Substitutions in a minibinder against precorrin-6x reductase

The target, precorrin-6x reductase from Synechococcales: MSAILMHRRTNRQIHVLVFAGTGEGPALVAALAQAGRDVSVSVVTEAAARAYRSADLNTVHVGSFRSVEDLSAHCLAHAVDAVVDATHPFALLISAQLHQVCSHLSLPLVRFERPGWTAPQTSLLSGVDAFAQQSLHGHRVLLALGARHLAAATQAGRAAGAIVKARVLPTPAAIRLAGAAGLSGDNLAVLRPLSGMRPGAVEAALCRRWAITDVLCRQSGGVADALWSTLSESLGFHLWKVKRPSPPDTVPVVQSPQELLACLDGLLV

The starting minibinder, 83 residues long: MIENPTEEDIRAAFRRAGLEELLPAALAALEADIPGFAVSPSDDPNDPDDVRVLRYTKDPDGTGRFRLLDPDTGEFVDILVSS

Co-folded model of the target and the binder:
């Protein structure tokens, strides 16, 4: 496609709204802008918005939408032509809202998913409650999940017969959630993931300290997912990943900025 | 052992141990009576893979306790926190 086609089709550029939630967001936005699209970004926090301050963007929306009606109104008011769902794989509410809104407004919707890799000792689970169906007597399981998921995961691990350990972020809220899940004492560690000069050293030390045989995390892709896969290979523990949800069959999935551009070009013809 | 510490005494001890950023969480854990431990990377440029460990517990009489390593002596120090 020539540069004339990227700018000439109308007096108005094609407007793409990107819902960002991972570190790949800025690269997707940059690729869209370089291809001549008018780009807006939606992020949940002001901290996340900092990644977009230097970009030449139409708008940057900060915060969540309270309803599908609010999201629909936003898309119409800003004359959005297409939507990119580049939110975290487990951001289920916003992804479902985007699917509903884009279906109702007949807006093209594309899902971006980060590429992943899988270590040899990895099993995928349909959900945290499927972990309860495993036979883990004598196992020592580290829960590498967000604190809001610890109650269900602890119950599942104990039902499977395992000794359950967890790590949480150093925040009062995370600690209270872990306590409510029945985790304390030598079974509860507080740490910042990937911290220090060698990312993963704290996690490895914790796994050795606790003689971990299994780790439960989510299939999130990106750096955290890759870390647990690397540690599983080096330390020999079994890795359990809760599968990322599949998008609806009608929503195309891309894994690179180049695929995104090609996909959008086809949808916007 | 540090008894009847001021707020700055506690902060200074955590700072010396390289654990100052974990102090708010440790205090919240004691307040909520959720014992546990914290792990942080070493600040030692000569051993970047070393880790620091802080334990926080509540004694049976309700006294809060932090146990951390004094880097100058190599021995554990207990800090007792009332109420």
């Amino acid at each position: 496609m020539s540069a004339i086609l990227m700018h000439r089709r109308t007096n108005r550029q094609i407007h793409v709204l990107v819902f960002a939630g991972t570190g790949e967001g800025p690269a997707l936005v940059a690729a869209l802008a370089q291809a001549g699209r008018d780009v807006s970004v939606s992020v949940v926090t002001e901290a996340a918005a900092r990644a977009y301050r230097s970009a030449d963007l139409n708008t940057v929306h900060v915060g969540s939408f309270r309803s599908v009606e609010d999201l629909s109104a936003h898309c119409l008011a800003h004359a959005v032509d297409a939507v990119v769902d580049a939110t975290h794989p487990f951001a289920l509410l916003i992804s479902a809202q985007l699917h509903q809104v884009c279906s109702h407004l007949s807006l093209p919707l594309v899902r971006f998913e980060r590429p992943g890799w899988t270590a040899p000792q990895t099993s995928l689970l349909s959900g945290v409650d499927a972990f309860a169906q495993q036979s883990l007597h004598g196992h020592r399981v580290l829960l590498a999940l967000g604190a809001r998921h610890l109650a269900a995961a602890t119950q599942a691990g104990r039902a499977a017969g395992a000794i359950v350990k967890a790590r949480v972020l150093p925040t009062p809220a995370a600690i209270r959630l872990a306590g409510a899940a029945g985790l304390s004492g030598d079974n509860l560690a507080v740490l910042r993931p990937l911290s220090g000069m060698r990312p993963g050293a704290v996690e490895a030390a914790l796994c050795r300290r606790w003689a971990i045989t299994d780790v439960l995390c989510r299939q999130s892709g990106g750096v955290a997912d890759a870390l647990w896969s690397t540690l599983s290979e080096s330390l020999g523990f079994h890795l359990w990943k809760v599968k990322r949800p599949s998008p609806p069959d009608t929503v195309p999935v891309v894994q690179s900025p180049q695929e995104l551009l090609a996909c959008l070009d086809g949808l916007l013809v | 052992m540090i008894e009847n510490p001021t707020e700055e005494d506690i902060r200074a001890a955590f700072r010396r141990a390289g654990l100052e950023e974990l102090l708010p969480a440790a205090l919240a854990a004691l307040e909520a009576d959720i014992p546990g431990f914290a792990v942080s990377p070493s600040d030692d440029p000569n051993d970047p893979d070393d880790v620091r460990v802080l334990r926080y517990t509540k004694d049976p009489d309700g006294t809060g306790r932090f146990r951390l390593l004094d880097p100058d002596t190599g021995e554990f120090v207990d800090i007792l926190v009332s109420s």

The site centers on a target strand running from L188 to L191. On one side lie P170, T171 and a helix bearing P172, I175, R176 and G179; on the other, a helix bearing V202, A205, R208, R209 and W210. Loops contribute S184 to D186, R192, S195 and G196. The binder pairs its first strand with the target strand, with its second helix and second strand on the flanks.

All structures and binding effects described here are model predictions, not experimental findings. Each mutant is made from and compared with the parent, the best design so far.

1. P41T replaces a binder proline that rests against target S195, G196 and V202. The substitution is predicted to be damaging. The mutant has no reliable docked arrangement, so its contacts cannot be read. Proline may supply both a nonpolar surface and a backbone restraint that threonine lacks.

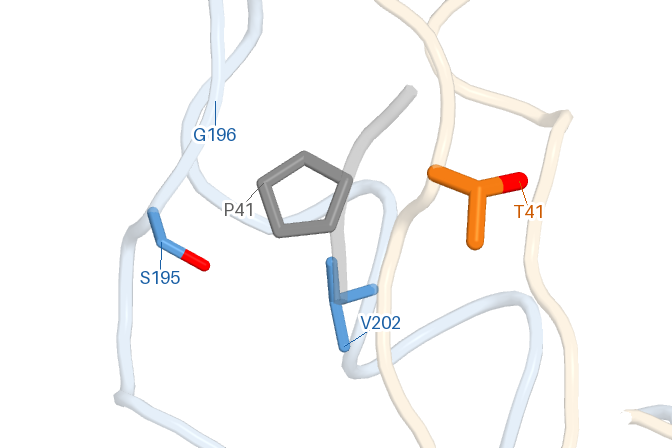
P41T laid onto the parent's pose near target S195, G196 and V202, with the old side chain gray, the new one orange and target residues blue. The close-ups each come from a single predicted structure, whose polar contacts are dashed; the description keeps to bonds found in a majority of the models.

2. L22A shortens a leucine in the binder's second helix that touches target P170. This mutant is expected to be a weaker binder, and its position on the target becomes uncertain. Alanine probably cannot reach the proline ring, though the leucine may also support the binder's own fold.

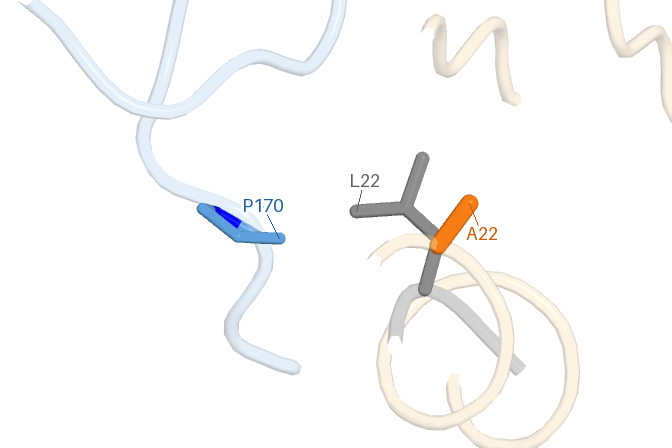
L22A superposed on the parent's pose, beside target P170.

3. V39T alters a residue of the binder's first strand that hydrogen-bonds, backbone to backbone, with target V190 and leans on V202. It is predicted to diminish binding, and no convincing complex emerges. Threonine has nearly the shape of valine, so the likely problem is a hydroxyl in nonpolar surroundings.

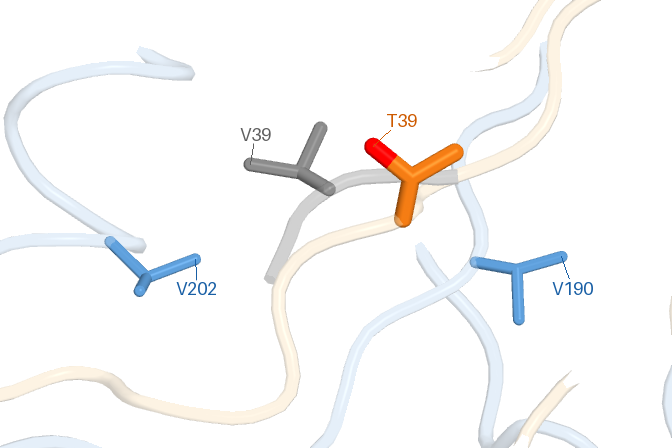
V39T overlaid on the parent's pose, with target V190 and V202.

4. F37H exchanges a binder phenylalanine whose backbone pairs with target L188 and V190, and which lies against D186, L188, A189, L206, R209 and W210. The mutant underperforms in silico and cannot be placed with confidence. Histidine keeps a flat ring, but its polar nitrogens may be costly to bury in this largely hydrophobic pocket.

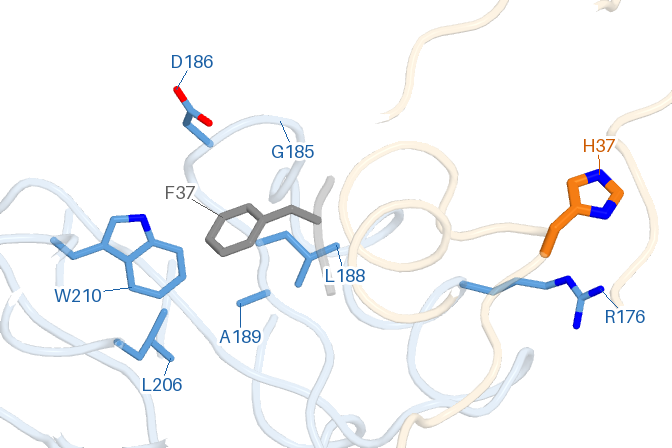
F37H laid onto the parent's pose among target residues including L188, A189, L206 and W210.

5. V51S changes a valine on the binder's second strand that covers target V202 and A205. The predicted effect is deleterious, with the docking left unresolved. A small polar side chain presumably makes a poor cover for this nonpolar helix face.

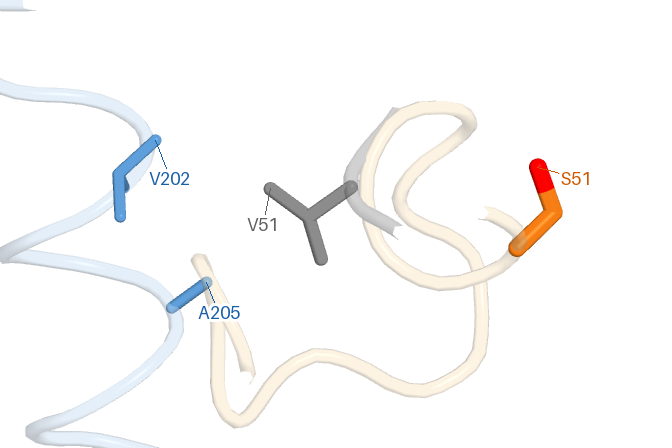
V51S superposed on the parent's pose, facing target V202 and A205.

6. V51H puts a ring in place of the same valine, opposite target V202 and A205. It is expected to be a weaker binder, again without a dependable pose. Since a smaller and a larger polar residue both lose, the position appears to favor a nonpolar side chain of about valine's size.

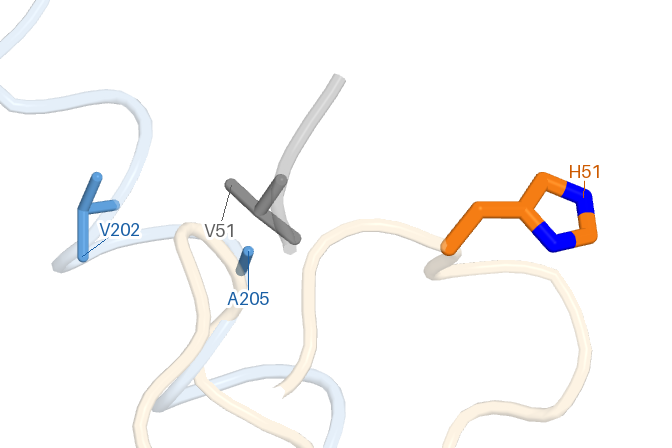
V51H overlaid on the parent's pose, next to target V202 and A205.

7. I34V removes one carbon from a binder loop residue that sits on target I175 and G179. This is predicted to boost binding greatly, and the mutant becomes the parent. Valine keeps both contacts, while the neighboring helix engages differently: binder A28 gains target P170 and T171, and binder E31 gains P172. Meanwhile binder L22 and A25 leave P170, and binder A29 draws away from I175. The smaller side chain may let the helix settle more comfortably.

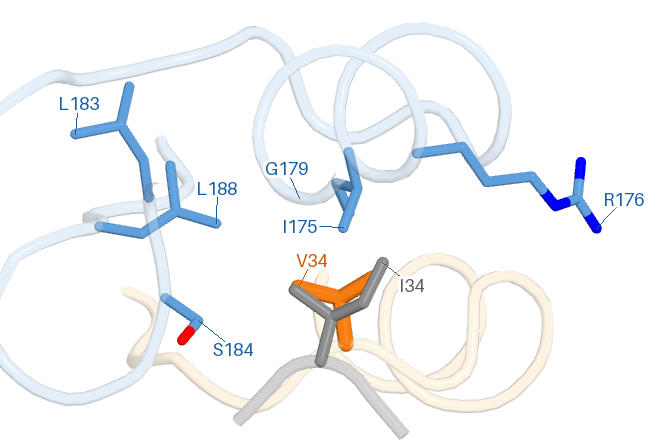
I34V with nearby target residues including I175, R176 and G179.

8. A25Y/A38R enlarges two binder alanines: A25, in the helix, touches target V190, and A38, in the first strand, only grazes it. The pair is predicted to be damaging. The binder shifts, with Y25 meeting target P170 and V190 and hydrogen-bonding to the R192 backbone. R38 takes up backbone pairing with L188 and V190, contacts A189 and W210, and forms a salt bridge with D186, but comes close to the positive R209. Binder A28, A32 and V34 lose target P170, P172 and G179, respectively. Those losses and the repulsion may outweigh the gains, although neither substitution can be blamed individually.

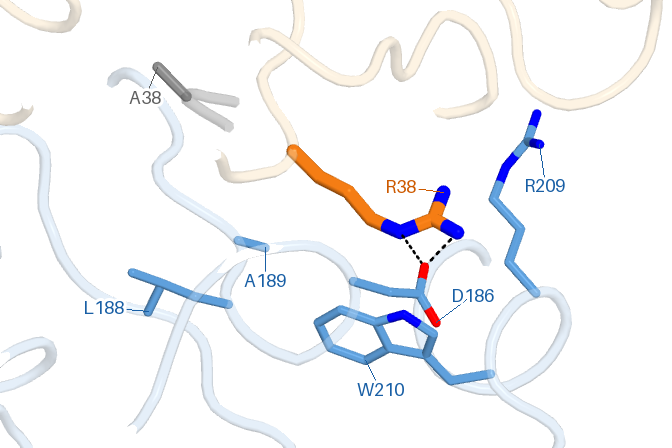
A38R, with the old binder laid onto the new pose, near target D186, L188, A189, R209 and W210.

9. A32D introduces a charge where a binder helix alanine nestles against target P172 and I175. The mutant is expected to be a much weaker binder, and no credible binding mode remains. A carboxylate here would probably shed water without compensation, and aspartate is also a poor helix former.

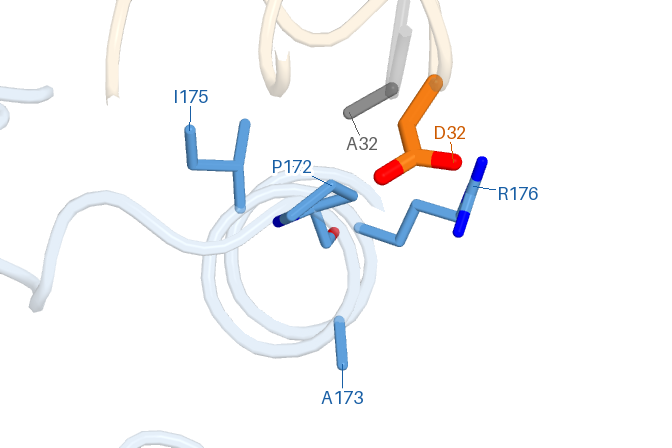
A32D laid onto the parent's pose, against target P172, A173, I175 and R176.

10. A25I/F37L changes the binder alanine on target V190 and the phenylalanine that now touches D186, L188, A189, L206 and W210. The combination is predicted to be highly advantageous, and both substitutions are carried forward. I25 spans target P170 and V190. L37 keeps the backbone pairing but rests only on D186 and W210. Elsewhere, binder V39 loses target V202, and binder R55 approaches the like-charged R209. Better hydrophobic coverage by I25 is a plausible reason, but the two contributions cannot be separated. Alongside F37H, the result suggests that nonpolar character matters more than a ring at position 37.

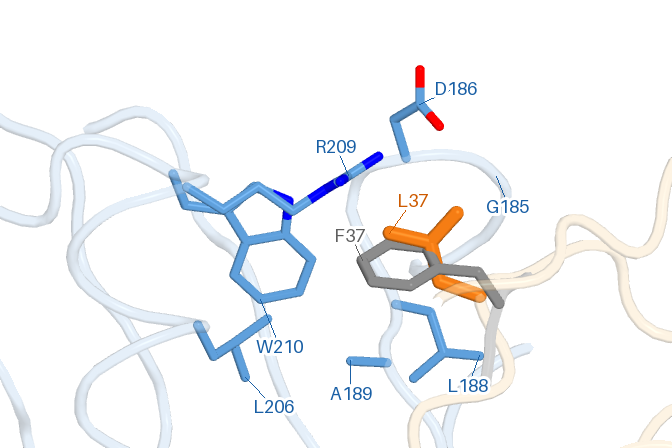
F37L with surrounding target residues including D186, L188, L206 and W210.

11. E31R reverses the charge of a binder helix residue that lies on target P172 and makes a hydrogen bond with R176 involving the backbone. Binding is predicted to diminish sharply, and the placement of the binder is no longer trustworthy. Repulsion from target R176 is a likely cause.

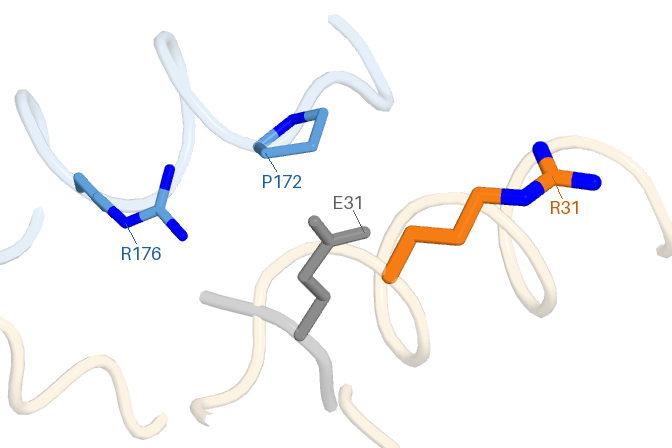
E31R near target P172 and R176.

12. G36K/V39F modifies the binder's first strand at a glycine that just brushes target G185 and L188, and at the valine that pairs with V190 and now touches L191. The mutant underperforms badly in silico, with no well-defined complex. Phenylalanine may crowd the strand pairing, or lysine may disfavor a backbone shape that glycine allows; either or both could be responsible.

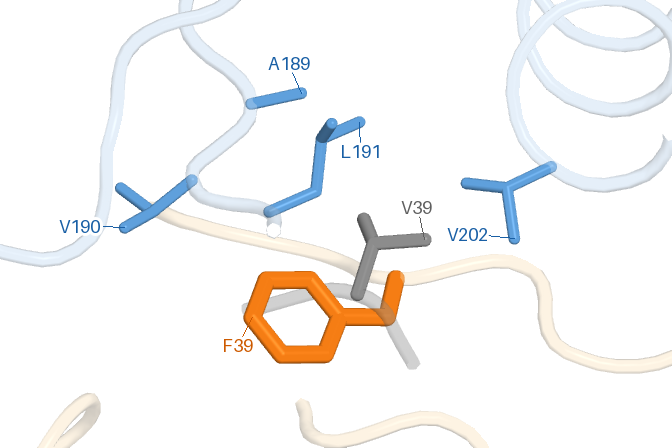
V39F superposed on the parent's pose, by target A189, V190, L191 and V202.

13. A29L lengthens a binder helix alanine that scarcely reaches target I175. The substitution is predicted to be beneficial and joins the parent. Leucine contacts both I175 and V190, and binder P35 picks up target S184. The longer side chain probably fills a hydrophobic gap between the target's helix and strand.

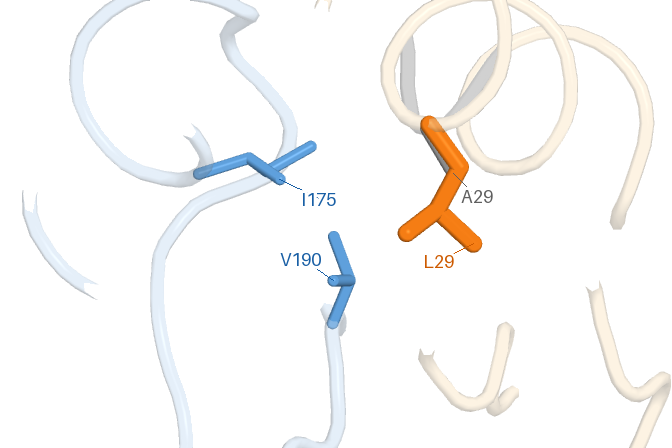
A29L with target I175 and V190.

14. D49E extends a binder loop aspartate that has only glancing contact with target A205 and R208. It is predicted to be neutral, and the parent is retained. Glutamate stays just as peripheral, so the extra reach apparently adds nothing useful.

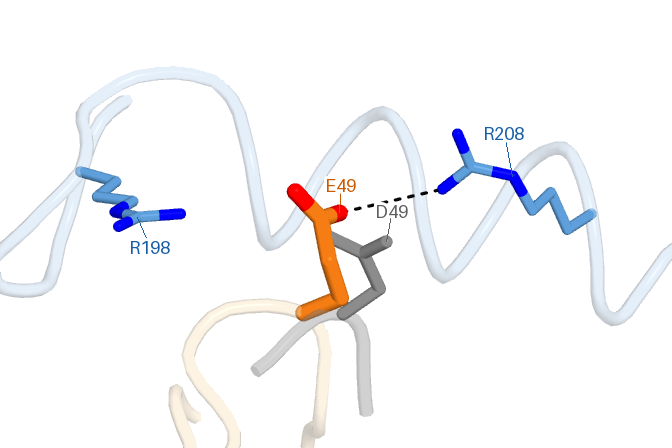
D49E near target R198 and R208.

The best design carries A25I/A29L/I34V/F37L. It has a confidently modelled interface and is expected to be a much stronger binder than the starting design.

Its sequence: MIENPTEEDIRAAFRRAGLEELLPIALALLEADVPGLAVSPSDDPNDPDDVRVLRYTKDPDGTGRFRLLDPDTGEFVDILVSS

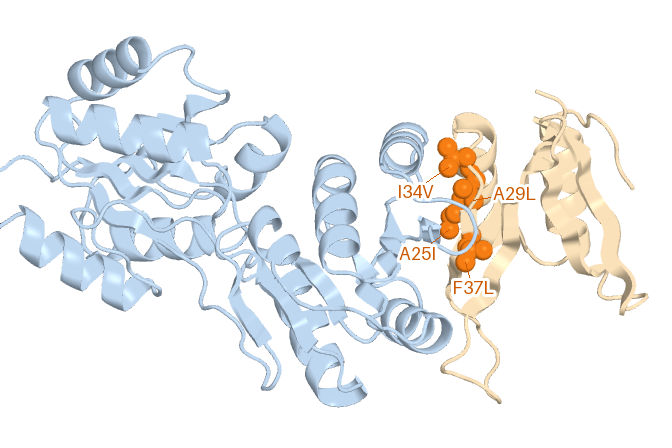
The final complex, with the target pale blue, the binder pale orange and side chains that differ from the start as orange spheres.

For this target, the predictions favor a paired strand flanked by well-fitted nonpolar side chains. Binder positions 37 and 39 hydrogen-bond to the backbone of target L188 and V190, with leucine at 37 against W210 and valine at 39 against L191. Binder P41 and V51 cover the surface around target V202. On the other flank, the predictions favor aliphatic bulk at binder 25 and 29, over target P170, I175 and V190, although I25 is tested only together with L37. Close to target P172, I175 and G179, they favor compact residues: alanine at 32 and valine at 34. Glutamate suits position 31 near target R176, and binder R55 keeps a salt bridge with D186, though its value is untested.

The changes to avoid, by these predictions, are polar residues at binder 37, 39, 41 and 51, a negative charge at 32 and a positive one at 31. Shortening L22 is unfavorable in the starting design, and the bulky pairs at 25/38 and 36/39 also fare poorly. Peripheral position 49 accepts either acidic residue.